Side-chain changes in a minibinder for an AlpA family regulator

The target was an AlpA family phage regulatory protein from Colwelliaceae, or possibly one domain of it: MNTYQVKQQPRILRRPEVLELTGWSKSTLYNRIEAQHFIKPISLGLRSIGFVSSEVNAVLNAMIQEKSPEQIKQLVQELINQRTKAA

The starting design was a 65-residue minibinder: NPMSPEEARHRRKMKRRIRRLRRRLRRRGSAEDLERLEHRLMSALVRFDPVDKALAEVEAEEAWQ

Predicted structure:
Amino acid sequence: MNTYQVKQQPRILRRPEVLELTGWSKSTLYNRIEAQHFIKPISLGLRSIGFVSSEVNAVLNAMIQEKSPEQIKQLVQELINQRTKAA
Amino acid sequence: NPMSPEEARHRRKMKRRIRRLRRRLRRRGSAEDLERLEHRLMSALVRFDPVDKALAEVEAEEAWQ
């Protein structure tokens, strides 16, 4: 088994995992994403969605550091922009 | 960029509509319908689809019950 290769691949978190990490309701998660105060998920096909773990962690760390709503919005926009560059 | 007055009004209207639908579905105790609503809302965000369509679909399904 190549453990190095597994550690490099992005991990996808499903909505229940994100709700557990944050303690938010489904409604709260939606409201925060709509306001750009949290990262939006990606499509996994067949109406399935998931969150990129590194992006979730980046936003959570910013929240722990008590970044302002404006700073969090800027981080979210940058993370989304990086999605198109990383491809 | 500051949101235009028209965009701000529309966003507030959609937020109110979402809140009313959430409240109504919670009162009915319909966990499956609440899950469907939240999934459709999240899907609209992912695909940049108008929330209006997602809400209309849920409201139509609710009326059928």

The site on the target had a helical part, including R15, K26, S27, L29, Y30, N31, I33 and E34. Beside it lay strand residues I42, S43 and I49 and loop residues K40, P41 and R47.

The binder's second helix laid L41, M42, L45 and V46 across the target's nonpolar surface around Y30, I33, P41 and I49, while its E35 and E38 faced target R15, K26 and S27. The first helix added I18 against target Y30, and R11, R22 and R26 against nearby polar residues.

All structures and outcomes here were computed rather than measured, with each effect judged by comparing predicted interfaces. Each mutant was made from, and compared with, the best design up to that point, called the reference.

1. S43L with V51I was strongly favored by the calculation. On the binder's second helix, serine 43 had lacked a consistent partner, whereas leucine rested against target R47, whose long side chain offers nonpolar surface as well as charge. Position 51, on the third helix, only grazed target Y30 before and after. Leucine was therefore the likelier contributor, though it was not tested alone. Binder R40 also came near the like-charged target R47. Both changes were carried forward.

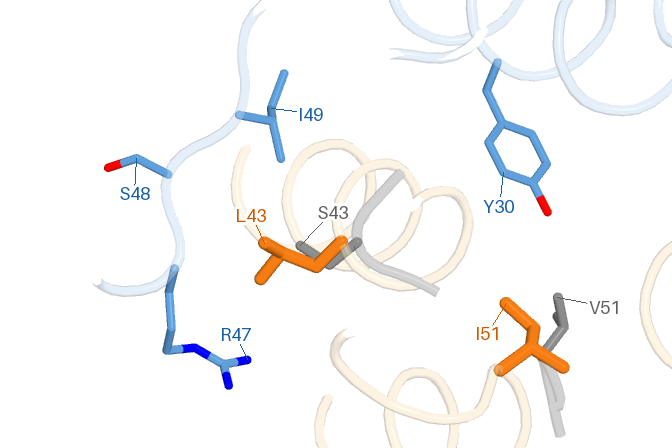
Binder changes S43L and V51I near target Y30, R47 and I49, with old side chains in gray, new ones in orange and target residues in blue. The close-ups each come from a single predicted structure, whose polar contacts are dashed; a bond that most other predictions lack is treated as absent in the text.

2. R26V with L45F was predicted to impair binding severely. Binder R26 had hydrogen-bonded to target S27, and L45 had lain against target Y30 and I33. The mutant could not be placed reliably, so its contacts were unknown. Valine cannot make that hydrogen bond, and phenylalanine may have fitted the nonpolar patch poorly.

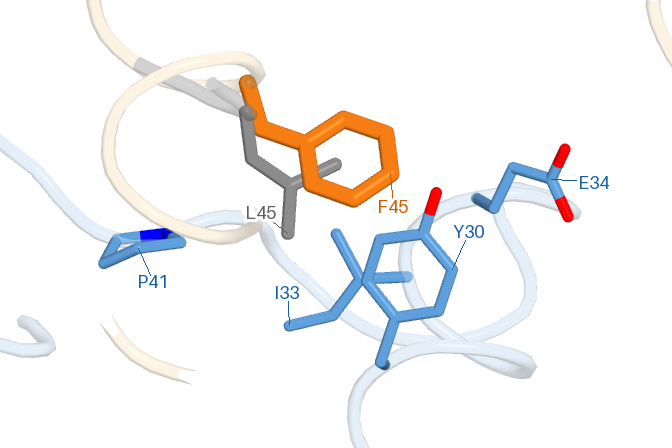
Binder change L45F beside target Y30, I33, E34 and P41.

3. E38Y and H39W, neighbors on the second helix, were heavily disfavored. Binder E38 had leaned on target K26 and S27 and hydrogen-bonded to the serine, while H39 had bonded to the backbone of target R47. No dependable complex emerged, perhaps because larger aromatic rings could not reproduce this polar geometry.

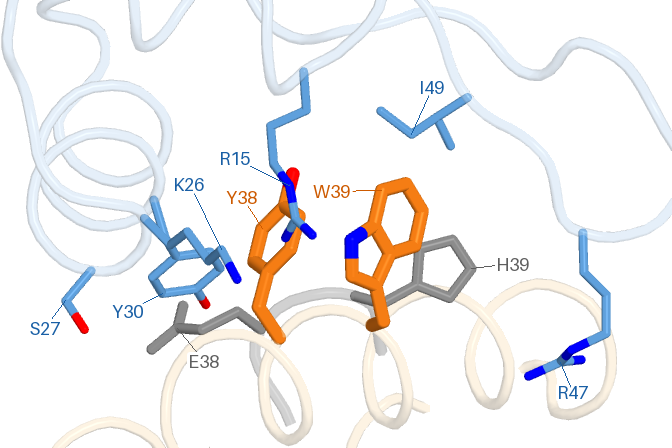
E38Y and H39W laid onto the reference pose, near target K26, S27 and R47.

4. For E38L with L43F, the prediction was a large impairment of binding. Leucine removed the carboxylate that had bonded to target S27, and phenylalanine put a ring where binder L43 had met target R47. The binding mode became uncertain. Losing an acid next to target R15 and K26 was one plausible cause.

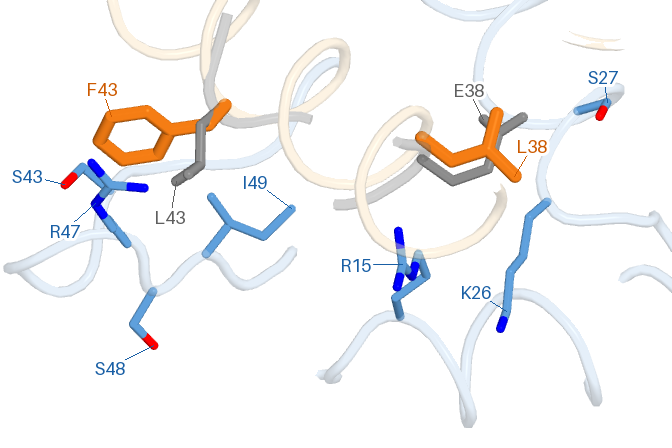
E38L and L43F with target K26, S27, R47 and I49.

5. Combining R22Q and V46L was strongly disfavored. From the first helix, binder R22 had hydrogen-bonded to target S27 and N31, while V46 had nestled against target P41, I42 and I49. With no trustworthy structure for the mutant, the reasons were conjectural: glutamine may have been too short, or leucine too long for the space valine filled.

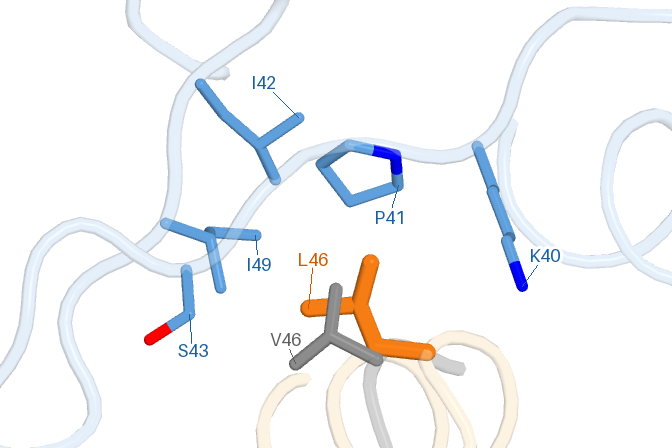
V46L among target P41, I42, S43 and I49.

6. E38N with D49E was predicted to impair binding greatly. Binder E38 had bonded to target S27, and D49, in the loop after the second helix, had formed a salt bridge with target R47. The model found no convincing placement. Position 49 kept its charge while position 38 lost both charge and length, making E38N the more suspect change.

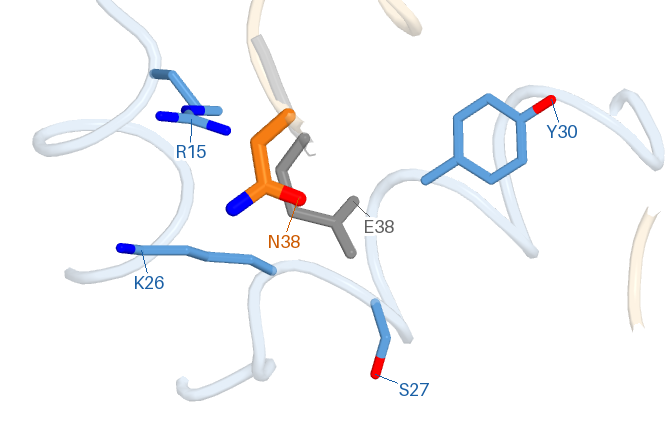
E38N near target R15, K26, S27 and Y30.

7. E38D with L45I was disfavored by a wide margin. Aspartate touched target R15 and K26 but no longer bonded to S27. Binder R22 also lost its hydrogen bonds to target S27 and N31, as did binder R26 to S27. Isoleucine kept the contacts with target Y30 and I33 and added K40. The pattern suggested that shortening the acid by one carbon unsettled the polar network around target S27.

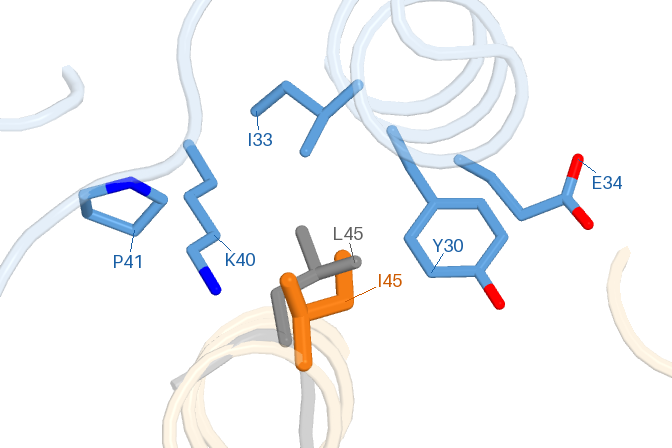
L45I beside target Y30, I33, K40 and P41.

8. Introducing L43Q and D49Q was predicted to impair binding sharply. Binder Q43 still lay against target R47 and added a hydrogen bond to its backbone, and binder F48 gained contact with target K40. Q49, however, gave up the salt bridge to target R47 and found no lasting partner. The new contacts apparently did not repay the loss of charge, of nonpolar surface, or of both.

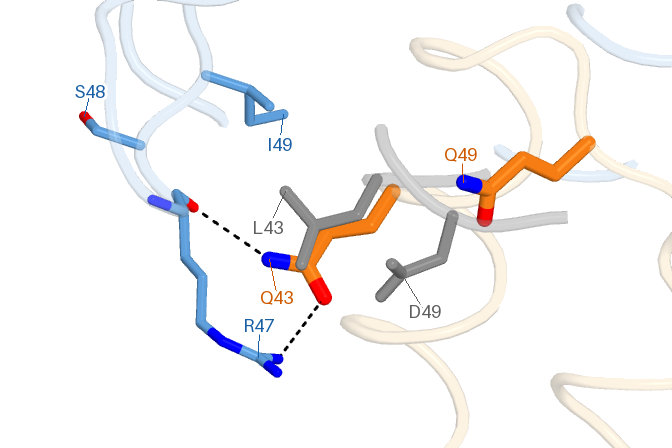
L43Q and D49Q near target R47, S48 and I49.

9. L45I with F48I was favored by the calculation. Leucine 45 had touched target Y30 and I33, and isoleucine, which branches closer to the backbone, reached K40 and P41 as well. In the binder's loop, I48 lay against target R47 as phenylalanine had. Binder E38 gained a hydrogen bond from its backbone to target R15, and binder R40 was no longer close to target R47. Broader packing or reduced repulsion could explain the gain, and the result pointed to E38D as the likely liability in mutant 7. This design became the reference.

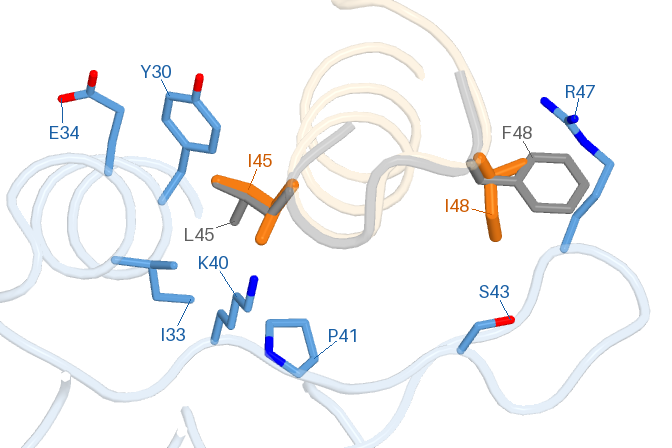
L45I and F48I with target Y30, I33, K40, P41 and R47.

10. R11E with L43F was strongly disfavored. On the first helix, R11 had held target E34 through a salt bridge and a hydrogen bond to its backbone. Glutamate set acid against acid there, although binder K15 took up a salt bridge with E34. Binder F43 touched target I49 as well as R47, while binder I45 lost target P41. Charge repulsion was the simplest reading, but the ring may have shared the blame.

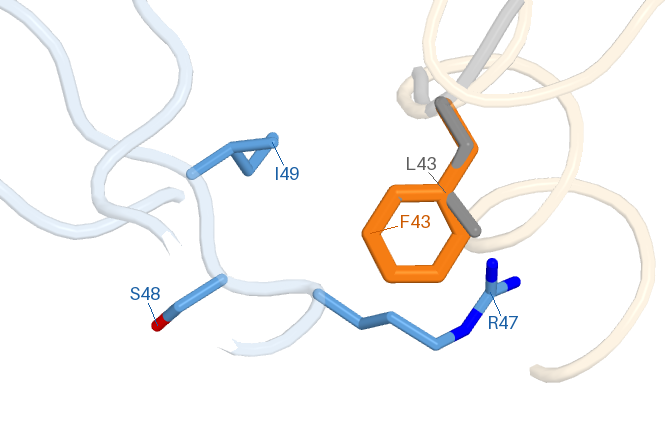
L43F beside target R47, S48 and I49.

11. With H39S and I45H, binding was predicted to be badly impaired. The complex was too uncertain to read. Serine may have been too short to replace histidine's bond to the backbone of target R47, and histidine at 45 brought a polar ring to where isoleucine had covered target Y30, I33, K40 and P41.

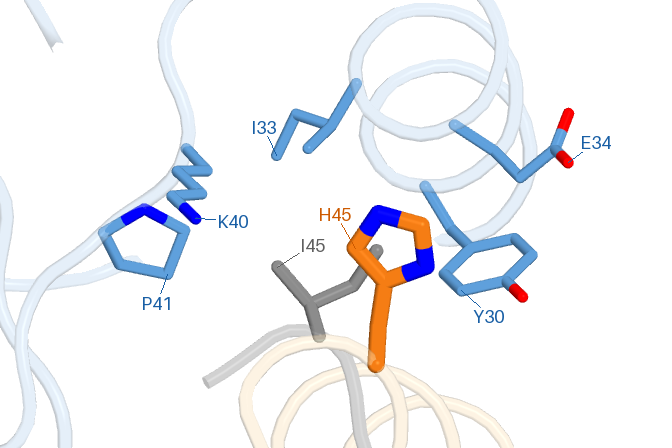
I45H laid onto the reference pose, near target Y30, I33, K40 and P41.

12. R22L with L41Y was heavily disfavored by the calculation. Leucine could not supply arginine's hydrogen bonds to target S27 and N31, and tyrosine added bulk where binder L41 had met target Y30. Either might explain why the model settled on no clear arrangement.

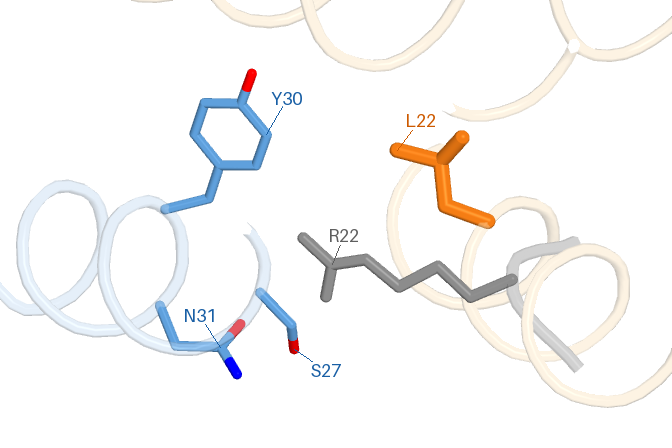
R22L near target S27, Y30 and N31.

13. The pair R11Y and I45R was predicted to impair binding severely. The first change removed the positive charge facing target E34. The second put one on a largely nonpolar patch, next to target K40. Both seemed chemically costly, although there was no reliable structure to check.

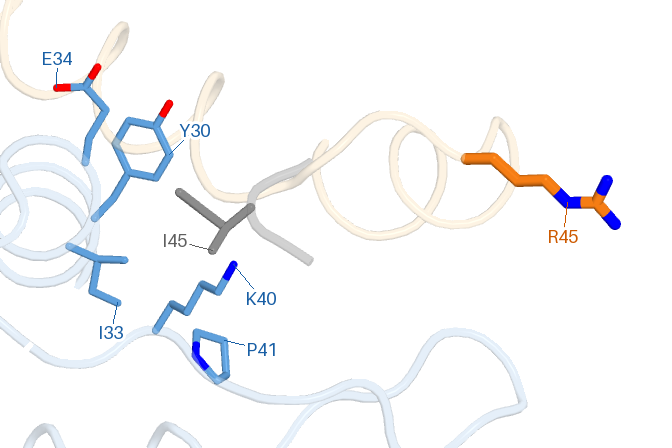
I45R laid onto the reference pose, with target Y30, I33, E34 and K40.

14. E38H with M42W was disfavored by a large margin. Binder M42 had sat at the center of the interface, against target L29, Y30, I33 and I49, where rigid tryptophan may not have fitted as flexible methionine did. Histidine also replaced the acid bonded to target S27. The mutant's position on the target remained unresolved.

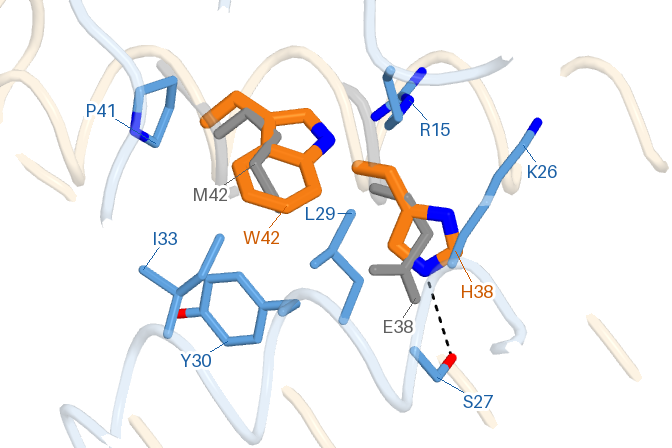
M42W and E38H among target K26, S27, L29, Y30 and I33.

15. For E35Q with H39W, the calculation predicted greatly impaired binding. Binder E35 had formed salt bridges with target R15 and K26, which neutral glutamine cannot do. Tryptophan, as in mutant 3, replaced the histidine bonded to the backbone of target R47. No credible binding mode appeared, and the two effects could not be separated.

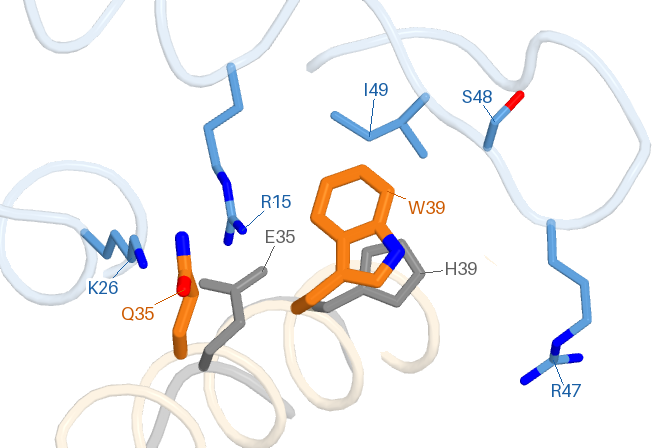
E35Q and H39W laid onto the reference pose, near target R15, K26 and R47.

16. I45F with I51W was strongly disfavored. Phenylalanine kept target Y30, I33 and P41 and traded K40 for E34. Tryptophan turned a glancing contact with target Y30 into packing and a hydrogen bond, and binder K15 gained a salt bridge to target E34. However, binder R22 lost its bond to target N31, binder R26 its bond to target S27, and binder E38 its packing against that serine. The larger rings may have nudged the binder away from this polar cluster.

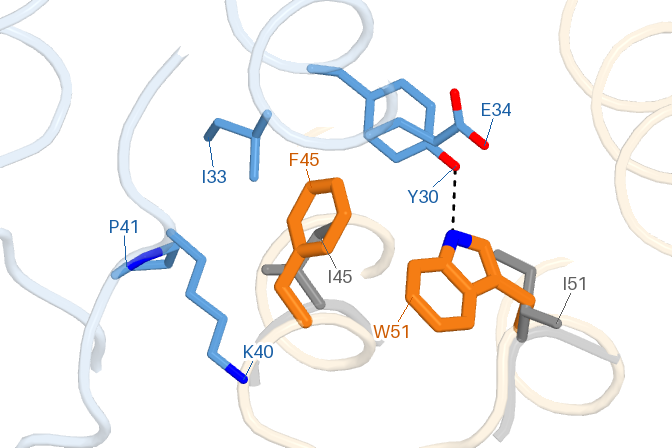
I45F and I51W with target Y30, I33, E34 and P41.

17. Together, L41F and I45Q were predicted to impair binding sharply. Both original side chains had been aliphatic and had pressed against target Y30. A ring at 41 may have crowded the tyrosine, and an amide at 45 probably suited the nonpolar patch less well. The prediction was too doubtful to show new contacts.

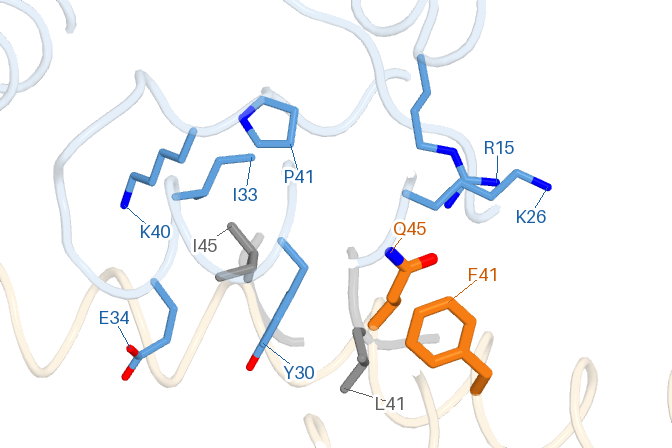
I45Q and L41F laid onto the reference pose, near target Y30, I33 and P41.

18. R26H with L41Y was heavily disfavored. Histidine may have lacked arginine's reach to target S27, and tyrosine again enlarged a side chain lying against target Y30. The binder could not be docked with any certainty, as with the other mutants bearing a ring at 41, though each also carried a second change.

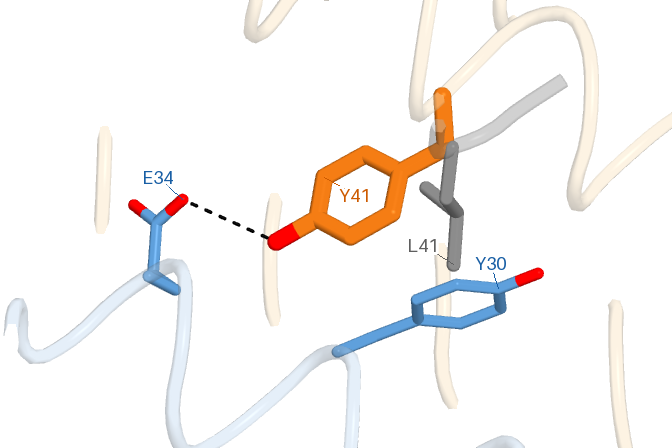
L41Y beside target Y30 and E34.

19. I18L with E35R was predicted to impair binding severely. Binder I18 had touched target Y30, and leucine kept its nonpolar character. Arginine at 35, by contrast, reversed the charge that had paired with target R15 and K26. No reliable complex was obtained, with repulsion the likelier cause.

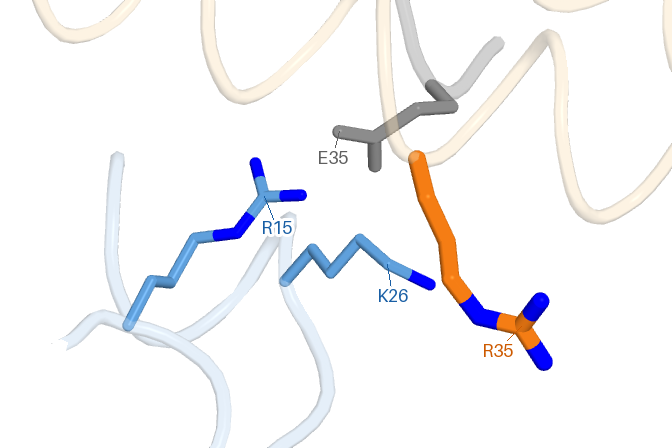
E35R near target R15 and K26.

The best design overall was mutant 9, which carried S43L, L45I, F48I and V51I and was strongly favored over the start: NPMSPEEARHRRKMKRRIRRLRRRLRRRGSAEDLERLEHRLMLAIVRIDPIDKALAEVEAEEAWQ

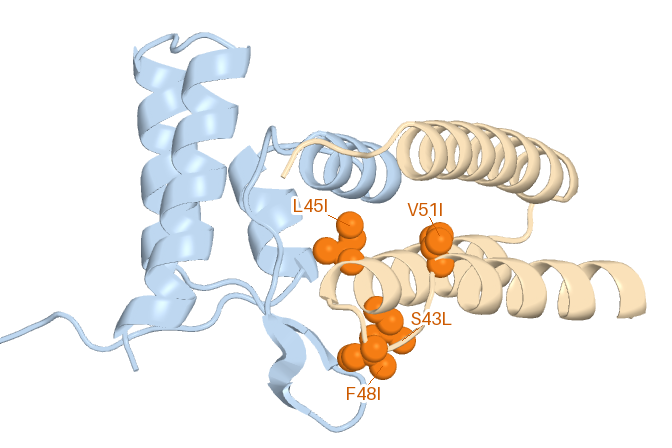
The whole final complex, with the target in pale blue, the binder in pale orange and side chains that differ from the start as orange spheres.

What this target wanted from a binder had to be inferred from paired changes. At the center, the predictions favored medium-sized nonpolar side chains: binder I18 and L41 on target Y30, and binder M42, I45 and V46 across the surface formed by target Y30, I33, P41 and I49. Around target R47, they favored binder L43 and I48 for packing, H39 for a hydrogen bond to the backbone, and D49 for opposite charge.

At the polar edge, the predictions favored both reach and matching charge. That meant binder E35 facing target R15 and K26, binder R11 facing target E34, and the long side chains of binder R22, R26 and E38 converging on target S27. They argued against reversing or removing these charges, shortening E38, placing polar residues at 45, or adding bulky aromatic rings along the second helix.